The target is the transcription termination/antitermination protein NusG from Thiohalocapsa.

Target sequence: MSERLRWHVVRTKPRQETIALTNLQRQGYETFLPQYRTTIGKRRKPATVPLFPGYIFVGIQPAQQAYDPIRSTFGTLGLVRFGDRIPALPQHIIDTLRERERRILHPQATHFAPGDTVLIVDGPFAGLNGIFQVASGSERVRILLDLLGRTVTATVDKANIAPRP

Starting nanobody, numbered sequentially along the chain: QVQLVESGGGLVQAGGSLRLSCAASGYTSSIYVMGWFRQAPGKEREGVAAMNLAFDYTLYADSVKGRFTISRDKGKNTVYLQMDSLKPEDTATYYCAASTGWFFEDSYDHWGQGTQVTVSS

Predicted complex (target, then binder):
């Protein structure tokens, strides 16, 4: 039987990603919670936070492990579904996210060049991709946002962007 | 507000082809998943195909795998459903849907008004 993992997405309760991860690990599942460093709150305290809040990844060996325990694991809301199916993520997406997490958590000096694609990871534009244009002071950057056929310019906090996954 | 407009539906003989289009407009910056759903009279709405726009991967219902292809045109914020080898069982109203979630989800935040596809025997 194949030793290859099938990767799936698990929804978690907000701020319970680590609890869900730990509980799934105790059951012998492979797990992955991509994270990045940022500052949070008005005091800008350093933190390591999930790249995709409310989501973690689980690797399952289908010949040896059941899917059912995941739904009842403390901290989880269930496997992400499409109709009656539980979609598998292609392995290369997991591999890409691991490599980009390594760079995000252990940044070489943050050197965004004009034209670089960035991901907005916090703030009012969280979840958007943009194109880095220029730093605007020490704490802010100007980016181009792609809004379905329209390019708009926004100034966002430097701590709220990361290399594109 | 996001608006989704479907087009391309119609009447076609069994074995024929149709191509559906879904144009997205408005505040679409946080749309990461787009998909096609269908509903025949008296039946529950079912997922047909979906595309993750952030990671460029697709998913199909078993009933359409190998016959339907979802694709996109990045320049026009448009998603397509190419439907080949159509069967009378494919007759339904087809809806475009979009999600603000990063991954395929059970629910979608935005829906089009639907386009009718009728496959005659």
């Amino acid at each position: 039987m194949s030793e290859r993992l099938r990767w799936h997405v698990v929804r978690t309760k907000p701020r319970q990603e680590t609890i869900a991860l730990t509980n799934l690990q105790r059951q012998g599942y492979e797990t992955f919670l991509p994270q990045y460093r940022t500052t949070i709150g008005k005091r800008r305290k350093p933190a390591t936070v999930p790249l995709f809040p409310g989501y973690i990844f689980v690797g399952i060996q289908p010949a040896q492990q059941a899917y059912d325990p995941i739904r009842s694991t403390f901290g989880t809301l269930g496997l992400v579904r499409f109709g009656d199916r539980i979609p598998a993520l292609p392995q290369h997406i997991i591999d890409t996210l691991r490599e980009r997490e390594r760079r995000i958590l252990h940044p070489q000096a943050t050197h965004f060049a004009p034209g670089d694609t960035v991901l907005i990871v916090d703030g009012p534009f969280a979840g958007l991709n943009g194109i880095f244009q220029v730093a605007s002071g020490s704490e802010r950057v100007r980016i181009l946002l792609d809004l379905l056929g329209r390019t708009v310019t926004a100034t966002v906090d430097k701590a709220n962007i990361a290399p594109r996954p | 507000q996001v608006q989704l407009v479907e087009s391309g539906g119609g009447l076609v003989q069994a074995g024929g082809s149709l191509r559906l289009s879904c144009a997205a407009s408005g505040y679409t910056s946080s749309i990461y998943v787009m998909g096609w759903f269908r509903q025949a009279p008296g039946k529950e709405r079912e997922g047909v195909a979906a595309m993750n726009l952030a990671f460029d991967y697709t998913l199909y219902a078993d009933s359409v795998k190998g016959r339907f292809t979802i694709s996109r045109d990045k320049g026009k914020n448009t998603v397509y459903l190419q439907m080949d080898s159509l069967k009378p069982e494919d007759t339904a109203t087809y809806y475009c849907a979009a999600s603000t979630g990063w991954f395929f989800e059970d629910s979608y935040d935005h829906w089009g008004q639907g386009t009718q596809v009728t496959v005659s025997s």

All structures and binding changes here were computed, not measured, and each outcome reflects how a structure prediction model rated the variant's interface.

The first variant carried Phe103Leu in the nanobody's CDR3, where the phenylalanine packed against target Val9, Phe52, Tyr55 and Phe57. It scored below the starting design, which remained the baseline. Leucine held no consistent contact, although binder Tyr57 gained a hydrogen bond to the backbone of target Ala88. The smaller, nonaromatic side chain probably fitted this aromatic patch less well.

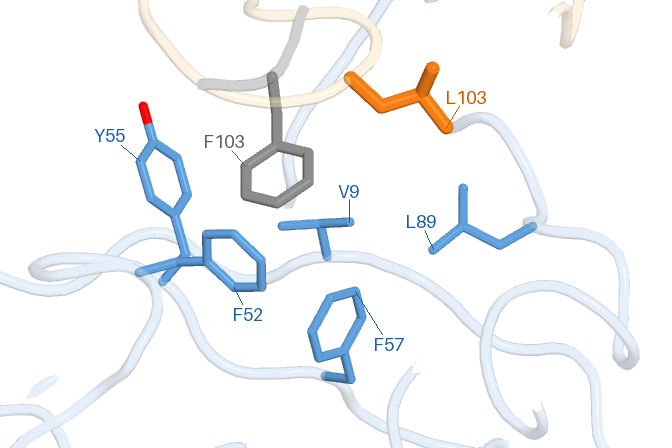
Phe103Leu near target Val9, Phe52, Tyr55 and Phe57, with the old side chain gray, the new one orange and target residues blue. Each close-up shows one of several predicted models, with close polar atoms joined by dashes; the discussion ignores those that don't recur across predictions.

Thr28Glu changed a CDR1 residue that had no lasting contact with the target. The variant scored level with the baseline and was not kept. The binding pose shifted, but glutamate found no partner either.

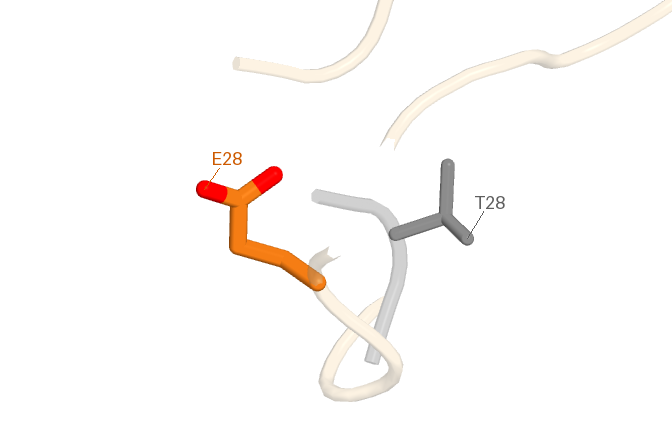
Thr28Glu, with the old binder laid onto the new pose and no target residue close enough to draw.

Asp106Glu lengthened an acidic CDR3 side chain that only grazed target Arg81. Predicted binding was essentially unchanged, and aspartate stayed. Despite its extra reach, glutamate formed no stable pairing with the arginine.

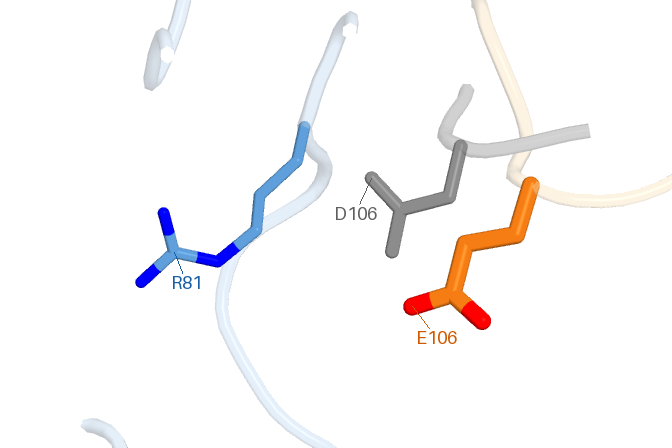
Asp106Glu beside target Arg81.

Ser30Leu put a hydrophobic side chain in CDR1 where serine had made no regular contact. This variant was superior by the score and became the baseline. The pose shifted, and leucine lay against target Asn129, Gly130 and Ile131. Binder Tyr27 now packed on target Leu144 and Thr151, and binder Thr100 on target Asp146. Leucine probably helped seat the nanobody on this additional surface.

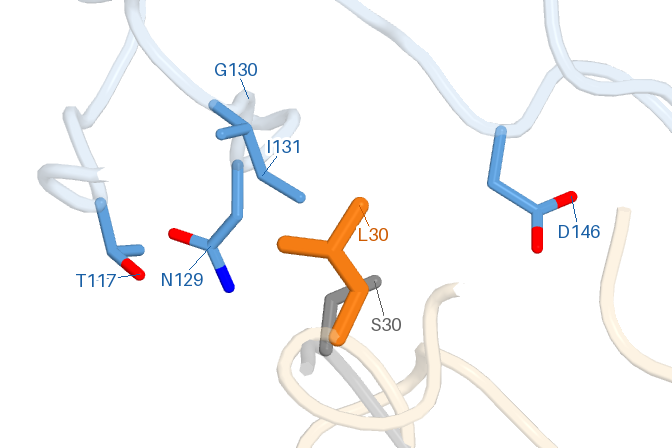
Ser30Leu near target Asn129, Gly130 and Ile131, with the old binder laid onto the new pose.

Gly101Thr added a side chain at a CDR3 position that brushed target Tyr55. The score hardly moved, so glycine was retained. Threonine met the tyrosine just as lightly, apparently adding little useful packing.

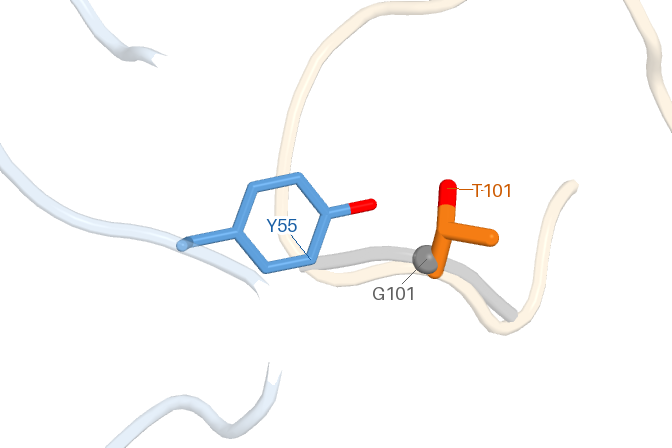
Gly101Thr beside target Tyr55.

Phe104Trp enlarged a CDR3 ring that rested on target Pro87. The variant was comparable to the baseline and was set aside. Tryptophan packed on target Phe82 and Leu89 instead, and binder Asp109 met target Gly149. One hydrophobic contact seems to have been traded for others of similar worth.

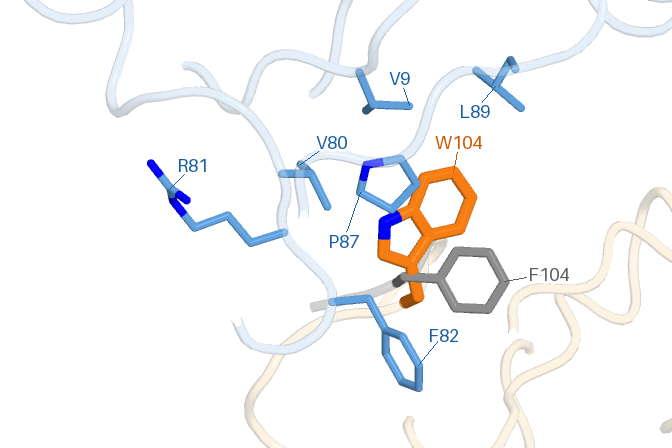
Phe104Trp among target Phe82, Pro87 and Leu89.

Asp109Gly removed a CDR3 carboxylate that sat near the like charge of target Asp146. It was predicted neither to strengthen nor to weaken binding, and was not adopted. Glycine only skimmed target Leu148 and Gly149. The repulsion may have been too mild to matter.

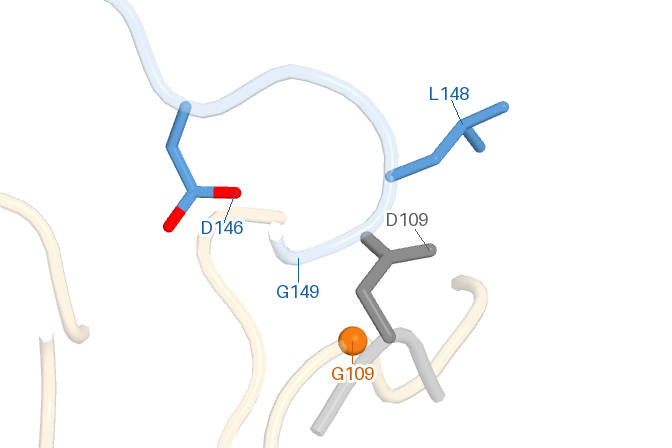
Asp109Gly near target Asp146, Leu148 and Gly149.

Phe55Ile replaced a CDR2 ring that lay on Ile93 and Leu97 of a target helix. The substitution was predicted to strengthen binding and was carried forward. Isoleucine packed on Ile93 alone, but binder Trp102 gained target Pro53, binder Phe104 gained target Phe82, and binder Asp109 no longer sat close to target Asp146. A more compact hydrophobic residue may have let the neighboring loop settle better.

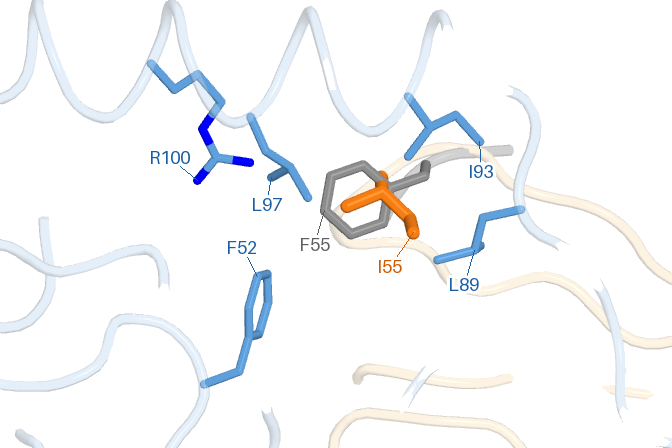
Phe55Ile beside target Ile93 and Leu97.

Trp102Val shrank a CDR3 residue that spanned target Phe52, Pro53, Tyr55, Asn129 and Arg164. By the score it was inferior, and the baseline stood. Valine reached only Phe52 and Tyr55. Binder Glu105 also lost its salt bridge to target Arg11, binder Phe104 left target Phe82, and the like charges of binder Asp109 and target Asp146 drew together again. Valine was probably too short to cover this surface and support the loop.

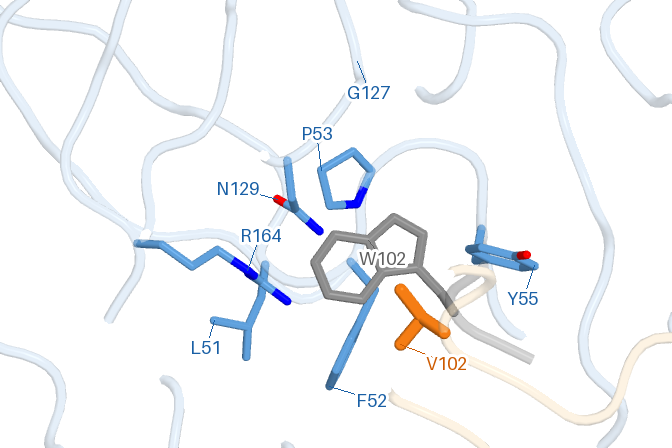
Trp102Val near target Phe52, Pro53, Tyr55, Asn129 and Arg164.

The next variant combined Tyr57Trp in CDR2 with Trp102Phe. The tyrosine had hydrogen-bonded to the backbone of target Ala88 and packed on Leu89, Pro90 and Ile93, while Trp102 covered the surface from target Phe52 to Arg164 just described. The pair scored above the baseline and replaced it.

Trp57 gave up the hydrogen bond but spread across target Val9, Pro87, Ala88, Leu89, Pro90 and Ile93. Phe102 kept target Phe52, Pro53 and Tyr55, which valine had not fully managed. Binder Ser29 gained a hydrogen bond to target Thr117 and binder Phe103 reached target Val80, while binder Tyr32 and Phe104 lost their packing on target Asn129 and Phe82, respectively. Broader hydrophobic coverage is a plausible explanation, but neither substitution was tested alone.

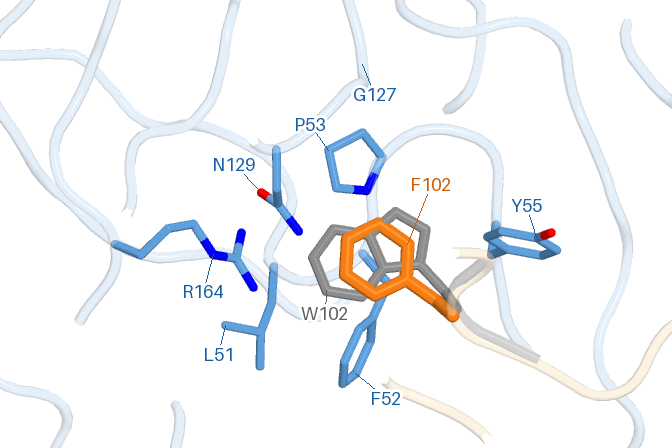
Trp102Phe near target Phe52, Pro53, Tyr55, Asn129 and Arg164.

Phe103Leu was then made on this baseline, where the ring contacted target Val9, Phe52, Tyr55, Phe57 and Val80. It was predicted to weaken binding and was dropped. This time leucine held all those partners except Val80, and binder Trp57 gained a hydrogen bond to the backbone of target Ala88. Touching the patch evidently did not match filling it with a flat ring.

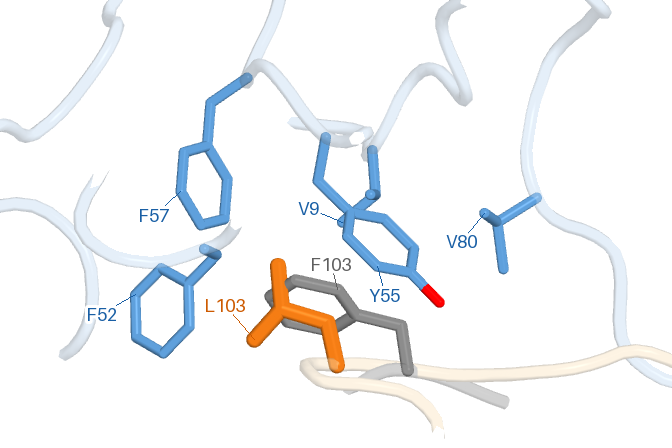
Phe103Leu among target Val9, Phe52, Tyr55, Phe57 and Val80.

Ala54Val, at a CDR2 residue resting on target Phe52, was paired with Phe103Leu in the aromatic patch. The variant fell below the baseline and was discarded. Val54 stayed on Phe52, and Leu103 missed target Val80. Binder Tyr32 and Phe104 regained their packing, while binder Ala50 lost target Phe82. The leucine could account for the decline, leaving valine's own effect unknown.

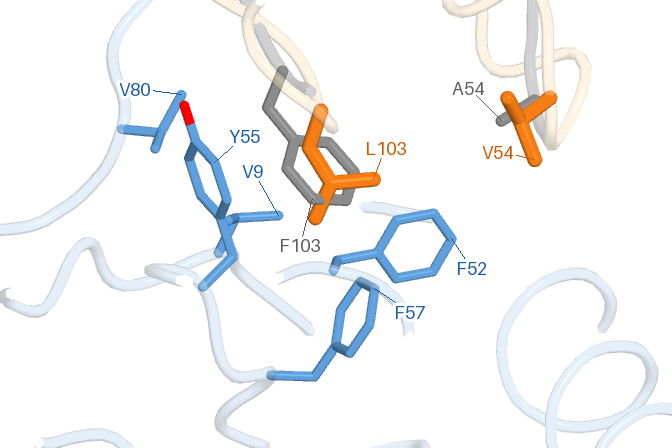
Phe103Leu with Ala54Val, near target Val9, Phe52, Tyr55, Phe57 and Val80.

Gly101Ser, at a position now without a steady contact, was also combined with Phe103Leu at the ring's usual site. This pair ranked as inferior and was not kept. Serine grazed target Tyr55 and binder Phe102 reached target Asn129, but Leu103 again fell short of Val80. Loss of the ring was the likelier cause.

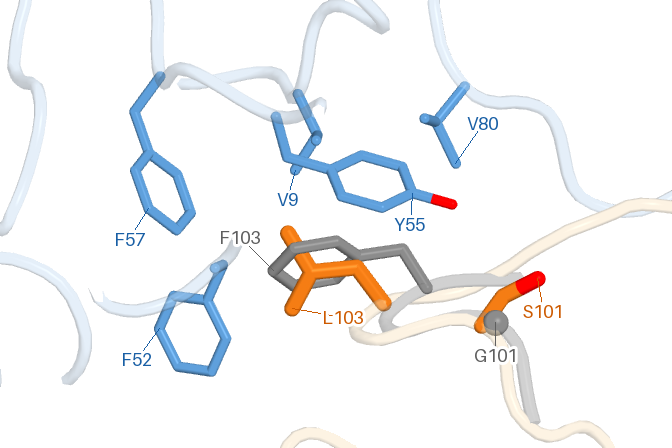
Phe103Leu with Gly101Ser, near target Val9, Phe52, Tyr55, Phe57 and Val80.

Ser107Glu introduced a charge at a CDR3 position with no persistent target contact. The score was about the same, and serine remained. Glutamate likewise had nothing to engage.

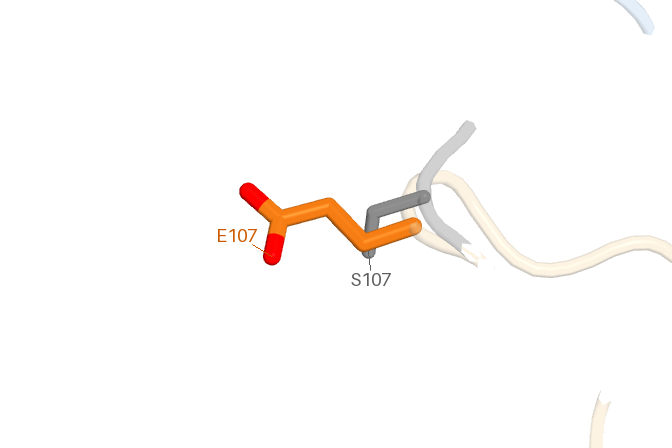
Ser107Glu, with no target residue close enough to draw.

Asp56Gly removed a CDR2 side chain at the fringe of target Ile93. The variant matched the baseline and was not taken up. Glycine kept the faint contact and binder Phe102 gained target Asn129, suggesting that the carboxylate had contributed little.

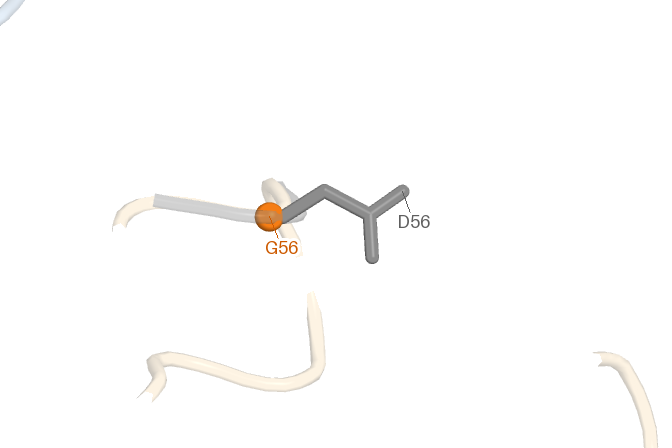
Asp56Gly, with no target residue close enough to draw.

Gly101Ser was next tried alone, replacing the glycine that stood clear of the target. Predicted binding held steady, and the baseline was unchanged. Serine brushed target Tyr55 and binder Phe102 met target Asn129, as in the paired variant, which points to Phe103Leu as the source of that earlier decline.

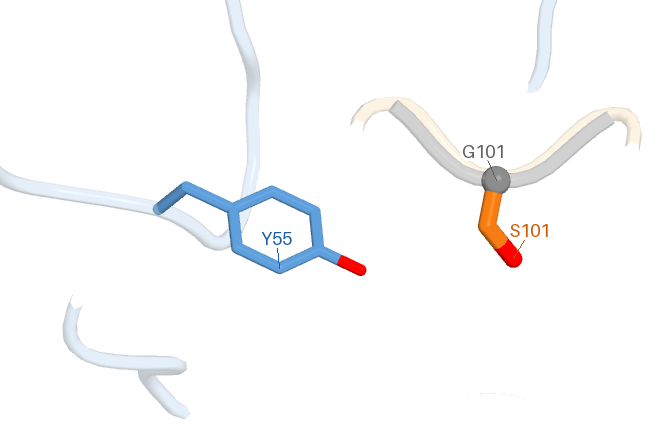
Gly101Ser beside target Tyr55.

Asp56Glu extended the acidic side chain that lightly touched target Ile93. It scored on a par with the baseline and was left out. Glutamate made the same marginal contact, consistent with a position indifferent to side-chain length.

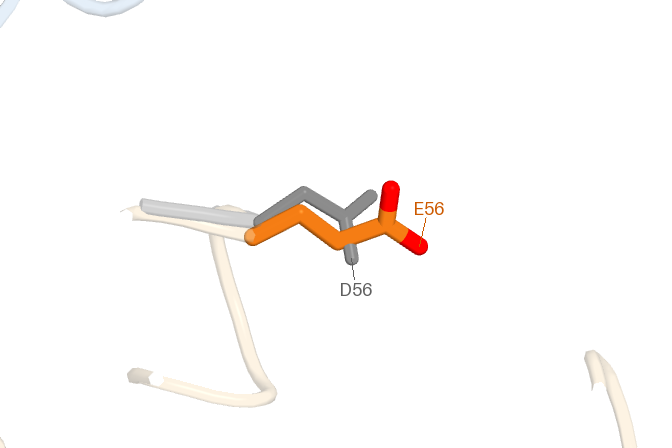
Asp56Glu, with no target residue close enough to draw.

Asp56Gly, at the edge of target Ile93, was joined with Phe103Leu in the patch around target Phe52. The combination was predicted to weaken binding and was rejected. Gly56 had no steady contact and Leu103 lost target Val80. Binder Phe102 gained target Asn129, while binder Asp109 approached the like charge of target Asp146. Since Asp56Gly alone had been neutral, the leucine was probably responsible.

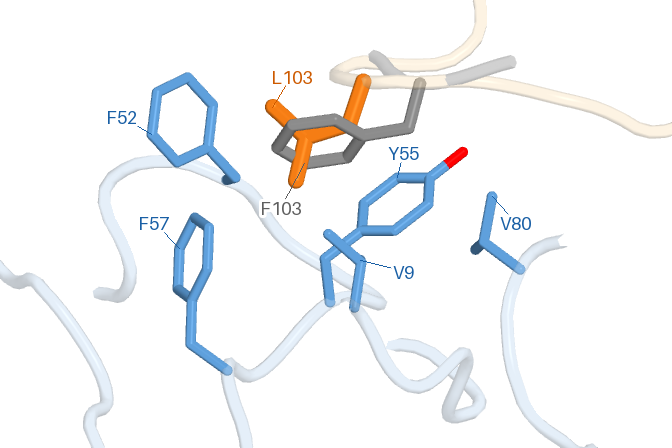
Phe103Leu among target Val9, Phe52, Tyr55, Phe57 and Val80.

The best design carried Ser30Leu, Phe55Ile, Tyr57Trp and Trp102Phe. It scored far above the starting nanobody, and its interface was predicted with confidence.

Final sequence: QVQLVESGGGLVQAGGSLRLSCAASGYTSLIYVMGWFRQAPGKEREGVAAMNLAIDWTLYADSVKGRFTISRDKGKNTVYLQMDSLKPEDTATYYCAASTGFFFEDSYDHWGQGTQVTVSS

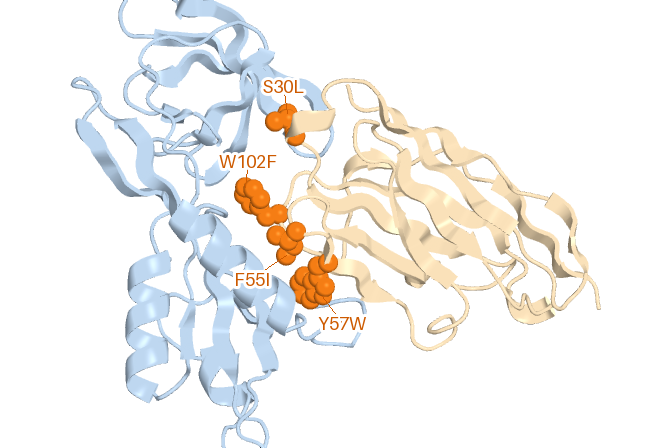
The final complex, with the target pale blue, the binder pale orange and the side chains that differ from the start shown as orange spheres.

The predictions favored a binder that covered NusG's hydrophobic surface with well-fitted side chains. In CDR3, they preferred phenylalanine at 103 against target Val9, Phe52, Tyr55, Phe57 and Val80, and an aromatic ring at 102 over target Phe52, Pro53 and Tyr55. In CDR2, they favored compact isoleucine at 55 against the target helix, and tryptophan at 57 along target Pro87 to Ile93, though the latter was assessed only together with Phe102. In CDR1, leucine at 30 extended the interface onto target Asn129 to Ile131, with binder Tyr27 packing alongside.

Polar contacts, including binder Asp62 with target Arg85 and binder Glu105 with target Tyr55, were present in the final model but never tested by substitution. The changes tried at binder positions 28, 56, 101, 104, 106, 107 and 109 brought no predicted benefit. The substitutions to avoid were those that replaced the central CDR3 rings with smaller aliphatic residues: valine at 102, and leucine at 103, which scored below the baseline in every variant that carried it.